# Nanobody mutations at a helical site on a Bartonella DUF1476 protein

A helical surface that mixes exposed hydrophobic side chains with charged ones poses a problem of fit. A binder must cover the nonpolar groups without crowding them, while offering partners to the polar groups it removes from water. Here that surface belongs to a DUF1476 domain-containing protein from Bartonella, and the binder is a nanobody of 118 residues.

Target sequence: MDGMKERADAFEQKYMIDEELRFKANALSNRMIGLWAADRLGKTGEAANEYAKEVVNASFQRSNEEAVVQKIVHDFHASNVEIDESKLRNKMAQLLREAIERVKNS

Starting nanobody: EVQLQASGGGLVQPGGSLRLSCAASGIISSIFLTSWYRQAPGKQREVVATIIDLGGTNYQDSVEGRFTISRDMAKNTVYLQMNSLKPEDTAVYFCNALLDDPNGRSYWGQGTQVTVSS

Modelled complex:
Amino acid sequence: MDGMKERADAFEQKYMIDEELRFKANALSNRMIGLWAADRLGKTGEAANEYAKEVVNASFQRSNEEAVVQKIVHDFHASNVEIDESKLRNKMAQLLREAIERVKNS
Amino acid sequence: EVQLQASGGGLVQPGGSLRLSCAASGIISSIFLTSWYRQAPGKQREVVATIIDLGGTNYQDSVEGRFTISRDMAKNTVYLQMNSLKPEDTAVYFCNALLDDPNGRSYWGQGTQVTVSS
């Protein structure tokens, strides 16, 4: 059995059980994808922070990944910025894993 | 860098109300969101309600419609108004401030006991 796969499976189980870790990591990762999107939209400084807050707020409205995806896709289209939805979802997954590590190590 | 003072717990009868307060001090501009958690005996700590800087809120399904989270920006205090309390709401309640920083740091207030019993 692959040791990397077993560590990944154990990590996913802890993430699913630990409501505090799950909540904090989701909130942080939504802020991180919001900042990533803001940069692509040409926003800097306070404008970037404000956009990130909008993304987190969207995640609270419907409590799912689709609300965040639809907001970012809509905003990119409105600004004539190209977006690959599959690439966006992959980036969101990457940032969630990073956020989980940051929260665990904080 | 951030200190949280939680208060407002007590003993109430089913159907009663309580208002919890979470007063923040220190470098409060770094707070990204504030949440109320609760922990009942023998249970894991769970998120009950959250408020973010823009005013967006989220609630656990079992408390939605009964609890309201709000913020007084002048007093740097987050409130949890708890109405229609049930015995199942009995727990120690904690507030948590999640910081706007890349390490995902957070700070906890001390717990305040809420007991709902006839």

All structures and changes in binding described here are computed, not measured. Numbering is sequential along each chain and follows no antibody scheme. Mutations are always in the binder, and each variant is built on and compared with the incumbent, the best design so far.

At the start, the binder's CDR2 loop lies against target K53, N57 and F60. CDR1 and the framework cover target F23, while CDR3 reaches target K24, R31 and the C-terminal end.

## The CDR1 and CDR2 face

I52→V is predicted to render the binder more potent at binding the target. In CDR2, isoleucine packs against target V56, N57 and F60, and valine keeps N57 and F60. Binder L33 now also reaches F60, and binder E64 forms a salt bridge with target R62, although binder N58 loses its hydrogen bond to target S63. The smaller side chain may let the surfaces settle together. V52 is carried forward.

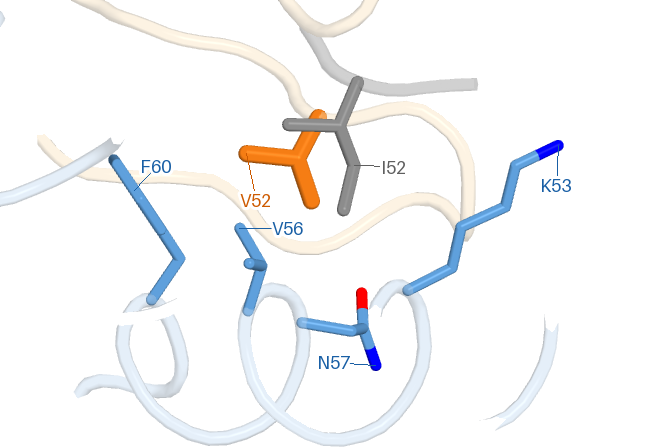
I52→V beside target K53, V56, N57 and F60, with the old side chain gray, the new one orange and target residues blue. Throughout, dashed lines are the polar contacts of just the one model drawn; the text follows the consensus of the predictions, so the two can differ.

For F32→I/G56→P/L98→R, the predicted outcome is a large loss of affinity. In the incumbent, F32 of CDR1 touches target A27, R31 and V56, the G56 backbone in CDR2 hydrogen-bonds to target N57, and L98 of CDR3 rests on target K24. The variant cannot be placed reliably, so its contacts are unknown. Proline restricts the backbone and arginine could repel K24, but neither is tested alone. The incumbent stays.

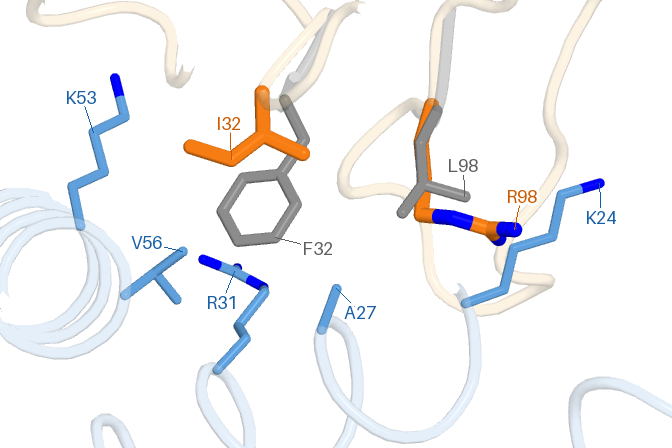
F32→I and L98→R, overlaid on the incumbent's pose, with target K24, A27, R31, K53 and V56.

## CDR3 and the target's C-terminus

The computed affinity of N103→R shows no real departure from the incumbent. The backbone of binder N103 hydrogen-bonds to target S106, whereas arginine only grazes target R102 and S106. That bond at the edge of the site appears dispensable, and the mutation is not kept.

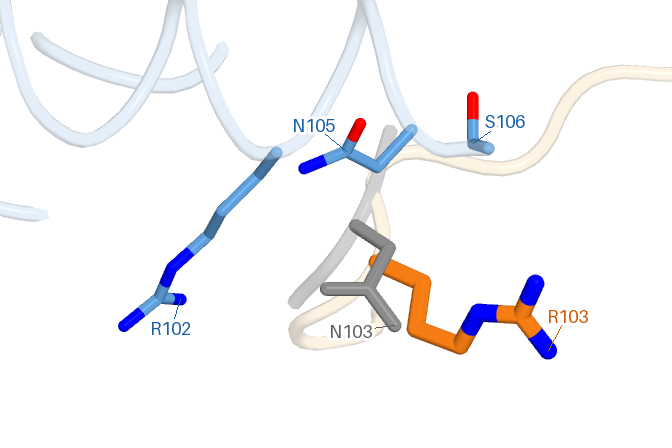
N103→R near target R102, N105 and S106.

The N103→F variant probably binds about as well as the incumbent, by prediction. Phenylalanine also gives up the backbone bond and merely brushes target R102, V103 and S106, while binder E64 stops packing on target R62. Neither a charge nor a ring seems to find a useful partner here, so N103 remains.

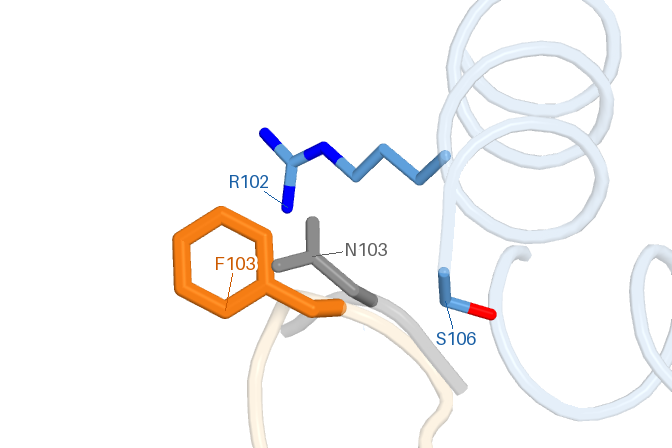
N103→F near target R102 and S106.

## The loops around target V56 and N57

Under F32→L, modelled binding to the target is better. Phenylalanine spans target A27, R31 and V56, while leucine touches only V56. Binder S35 gains contact with target F23, and binder D53 and D100 keep their salt bridges but pack less against target K53 and R31. The contacts alone do not explain the gain, though a smaller aliphatic group may fit more easily than the ring. L32 joins the incumbent.

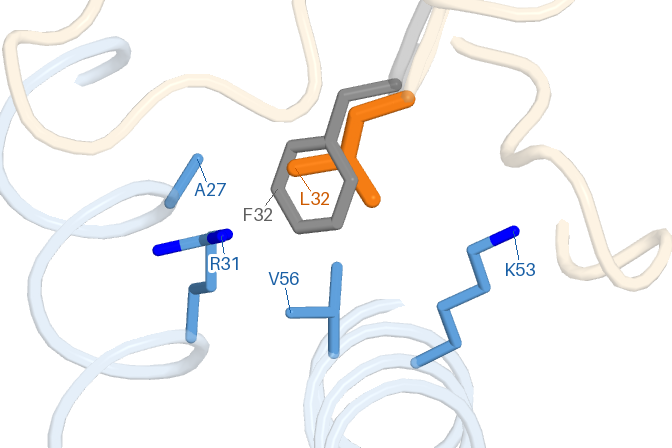
F32→L among target A27, R31, K53 and V56.

Against the target, the G56→A/N58→R/D101→S form is predicted to perform better than the incumbent. Alanine keeps the backbone bond to target N57 and adds packing on N57 and F60, and neighboring binder G55 gains its own backbone bond to N57. Arginine packs on F60, as asparagine does. In CDR3, D101 only skims target L28 and R31, whereas S101 bonds to R31 through its backbone. The credit cannot be divided from this variant alone, and all three mutations are carried forward.

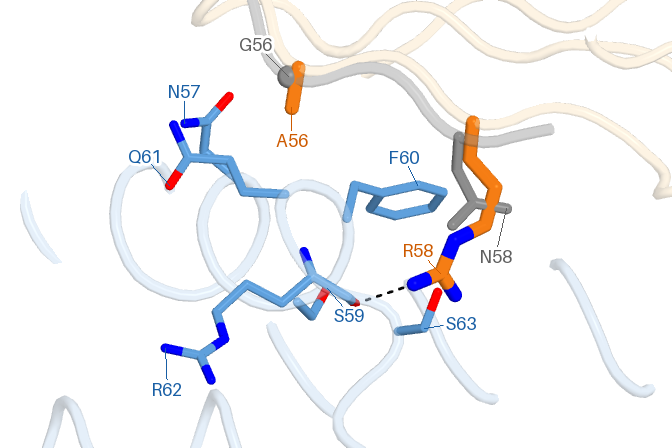
G56→A and N58→R along target N57, S59, F60, Q61, R62 and S63.

V52→I is predicted to make the binder much less potent. The restored isoleucine touches target N57 and F60 just as valine does, but binder A56 loses its packing on both, and binder G55 loses its bond to N57. One extra methylene apparently pushes the neighboring turn out of place. V52 stays.

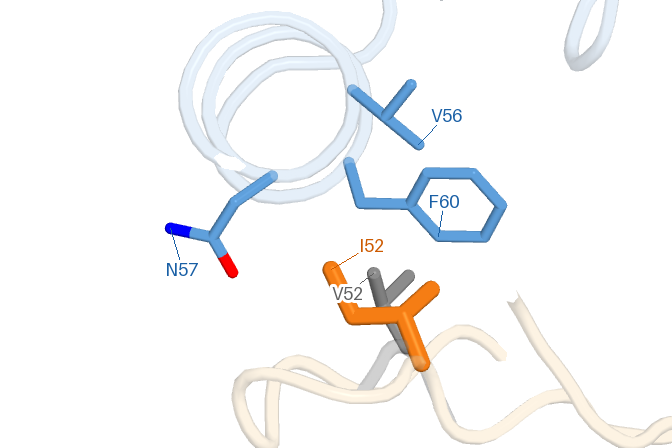
V52→I beside target V56, N57 and F60.

With V52→F, the predicted result is a large drop in affinity. The ring contacts target V56 and F60 but leaves N57. The bond from binder G55 and the packing of binder A56 on N57 disappear, as does the contact of binder R58 with F60. Both larger residues thus suggest that space at position 52 is tight, and valine is retained.

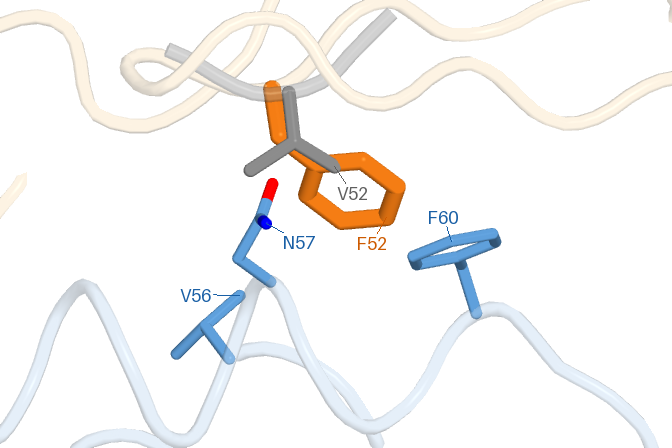
V52→F beside target V56, N57 and F60.

The computed affinity of L54→T/D100→E/P102→D declines steeply from the incumbent's. In CDR2, leucine lies across target K53, E54 and N57, while threonine packs on K53 and hydrogen-bonds to N57. Binder V52, G55 and A56 each lose an interaction with N57. In CDR3, E100 preserves the salt bridge to target R31, but D102 does not keep proline's backbone bond to target R102. Either loop could be responsible, and the variant is dropped.

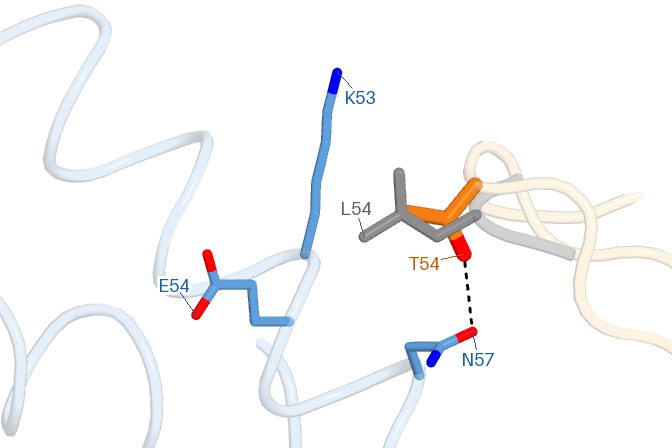
L54→T beside target K53, E54 and N57.

## The aromatic patch at target F23 and F60

The L33→A variant probably binds worse, according to the prediction. In CDR1, leucine bridges target F23 and F60, whereas alanine hardly reaches F23. Binder L32, V52 and D53 pick up packing nearby, but framework Q44 loses its bond to the backbone of target I17. Shortening the side chain likely leaves the two rings poorly covered, so L33 is kept.

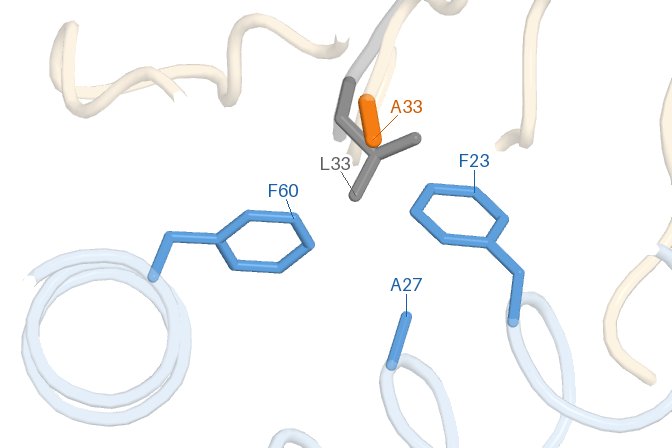
L33→A with target F23, A27 and F60.

Under R58→N, predicted binding is essentially unaffected. Both residues pack on target F60, and asparagine adds hydrogen bonds to the F60 backbone and to target S63. These may do little more than replace bonds to water. The reversion also suggests that the earlier triple mutant owes its gain to A56, S101 or both. R58 remains in the incumbent.

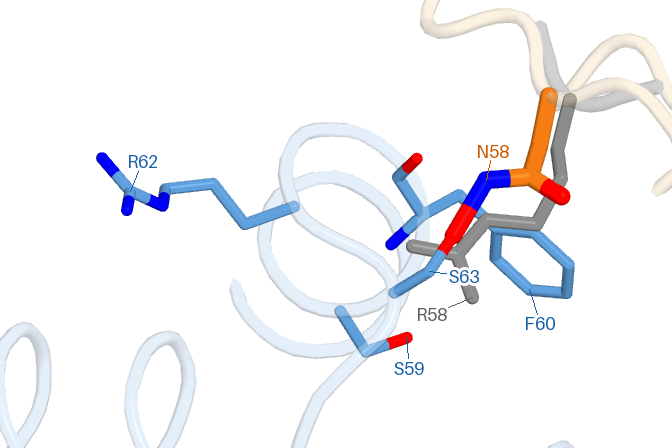
R58→N near target S59, F60, R62 and S63.

## CDR2 and the charged flanks

Against the target, the L54→R form is expected to perform on a par with the incumbent. Arginine keeps leucine's packing on target K53 and N57, and trades packing on target E54 for salt bridges to E50 and E54. Its long stem can plausibly stand in for leucine, while exposed ion pairs often repay little more than the cost of shedding water. L54 stays.

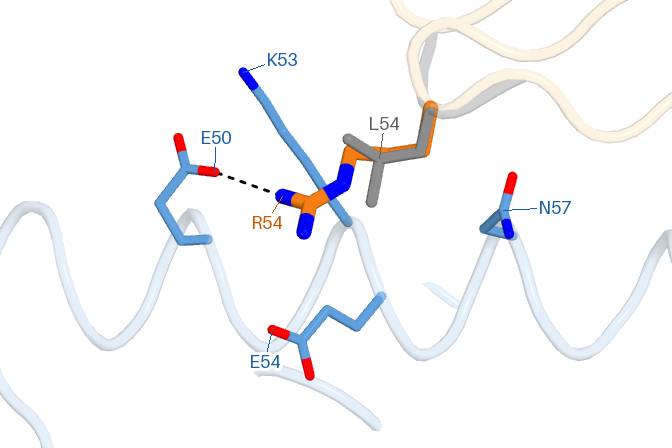
L54→R among target E50, K53, E54 and N57.

D53→A/L54→T/S101→R leaves the binder far less potent in the prediction. Alanine removes the salt bridge to target K53. Threonine gains a hydrogen bond to target N57 but leaves E54, and binder V52 and G55 again lose their hold on N57. Arginine forfeits serine's backbone bond to target R31 and brings a like charge near it. Each mutation offers a possible cause, none is isolated, and none is kept.

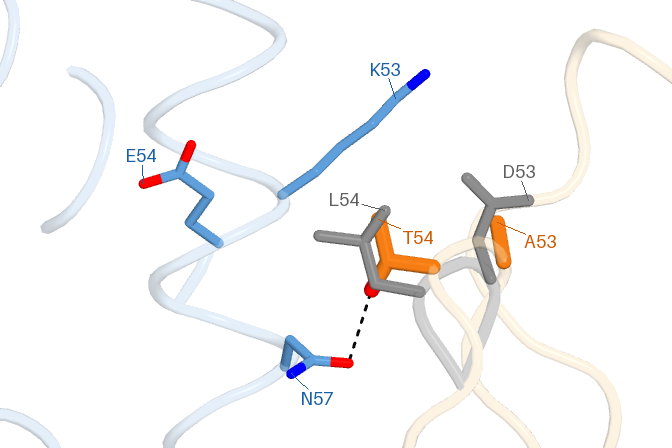
L54→T and D53→A beside target K53, E54 and N57.

For S35→T/V52→I/P102→E, a large loss of affinity is predicted. Threonine in CDR1 packs on target F23 as serine does, and glutamate keeps the backbone bond to target R102. Isoleucine adds contact with target V56, but binder G55 loses its bond to target N57 and binder A56 its packing there. V52→I alone gives a similar decline and could account for this one, leaving the other two mutations unresolved. The incumbent is unchanged.

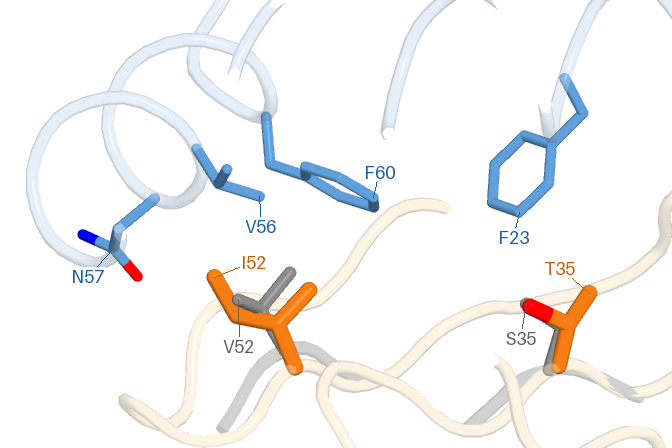
V52→I and S35→T with target F23, V56, N57 and F60.

## CDR3 at target K24

In computed affinity, S106→W falls below the incumbent. Binder S106 hydrogen-bonds to target K24, whereas tryptophan packs on K24 and A27. New contacts appear, including a salt bridge from binder R45 to target E20. However, binder L33 leaves target F23, and framework Q44 and V47 lose bonds to target I17 and E19, respectively. The bulky ring seems to shift the binder across the site, and serine is retained.

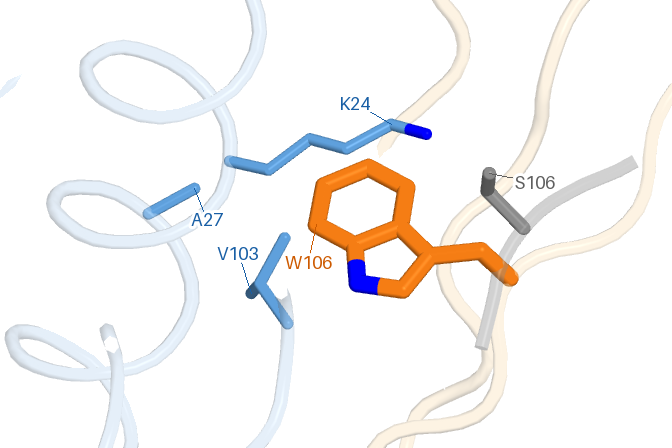
S106→W near target K24, A27 and V103.

## The CDR2 turn and its neighbors

Judging by the prediction, the G55→L variant probably binds much worse. Glycine's backbone bonds to target N57, but leucine makes only glancing contact, and binder A56 stops packing on target F60. Glycine can adopt backbone angles that are costly for other residues, and this turn may depend on them. G55 stays.

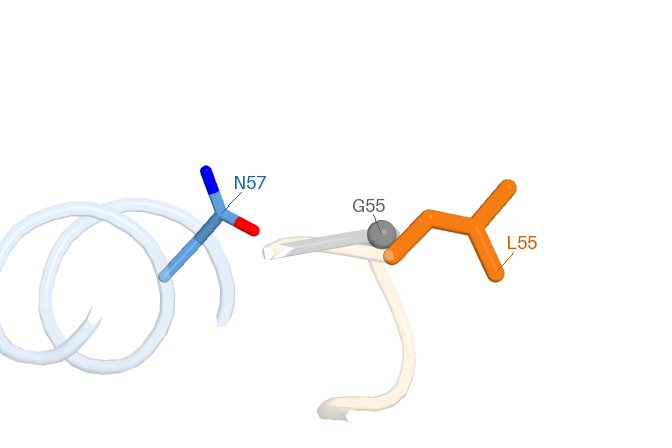
G55→L beside target N57.

Under T50→Y/A56→V/S101→D, modelled binding is far worse. In CDR2, tyrosine touches target F23 and F60 as threonine does. Valine extends to target Q61 but lacks alanine's backbone bond to N57, and binder V52 and G55 also lose their interactions with N57. Aspartate gives up serine's backbone bond to target R31. Crowding in CDR2 is plausible, although the three effects cannot be separated. The variant is not adopted.

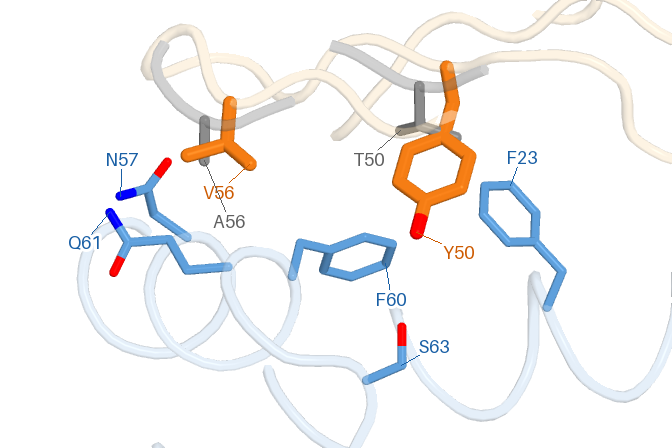
A56→V and T50→Y with target F23, N57, F60, Q61 and S63.

## The interface as a whole

The best design carries F32→L/I52→V/G56→A/N58→R/D101→S. It is predicted to bind far better than the starting nanobody, and its interface is modelled with confidence.

Final nanobody: EVQLQASGGGLVQPGGSLRLSCAASGIISSILLTSWYRQAPGKQREVVATIVDLGATRYQDSVEGRFTISRDMAKNTVYLQMNSLKPEDTAVYFCNALLDSPNGRSYWGQGTQVTVSS

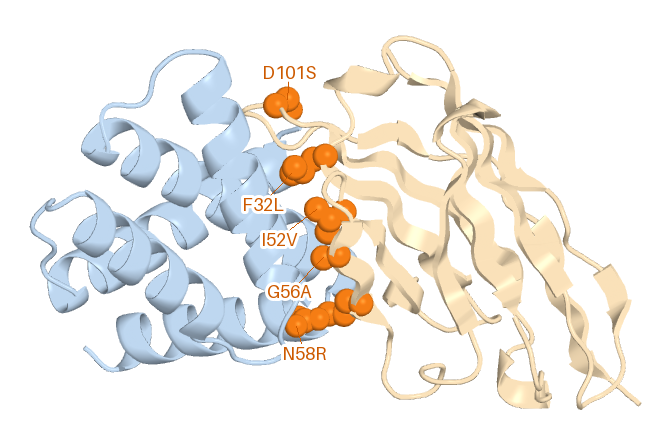
The whole final complex, with the target pale blue, the binder pale orange and side chains that differ from the start as orange spheres.

The predictions favor modest side chains around target F23, V56, N57 and F60. Leucine at binder position 33 covers both aromatic rings, alongside T50. Leucine is preferred to phenylalanine at 32, and valine to isoleucine or phenylalanine at 52. Binder G55 and A56 present their backbones to target N57. The G55 bond is missing from every sharply weakened variant of the best design, which suggests that the shape of this turn matters.

Around that center, the favored design pairs binder D53 with target K53, binder D100 and S101 with target R31, and binder S106 with target K24. Framework residues Y37, Q44, V47 and W108 hold the stretch from target I17 to F23. Most of these polar and framework contacts are not tested singly. Binder positions 54, 58 and 103 tolerate the single substitutions tried, without predicted benefit.

The changes to avoid are added bulk at binder positions 52, 55 and 106, and trimming L33 to alanine. At this site, the predictions reward a close fit of CDR2 against target N57 and F60 more than extra salt bridges or hydrogen bonds at the rim.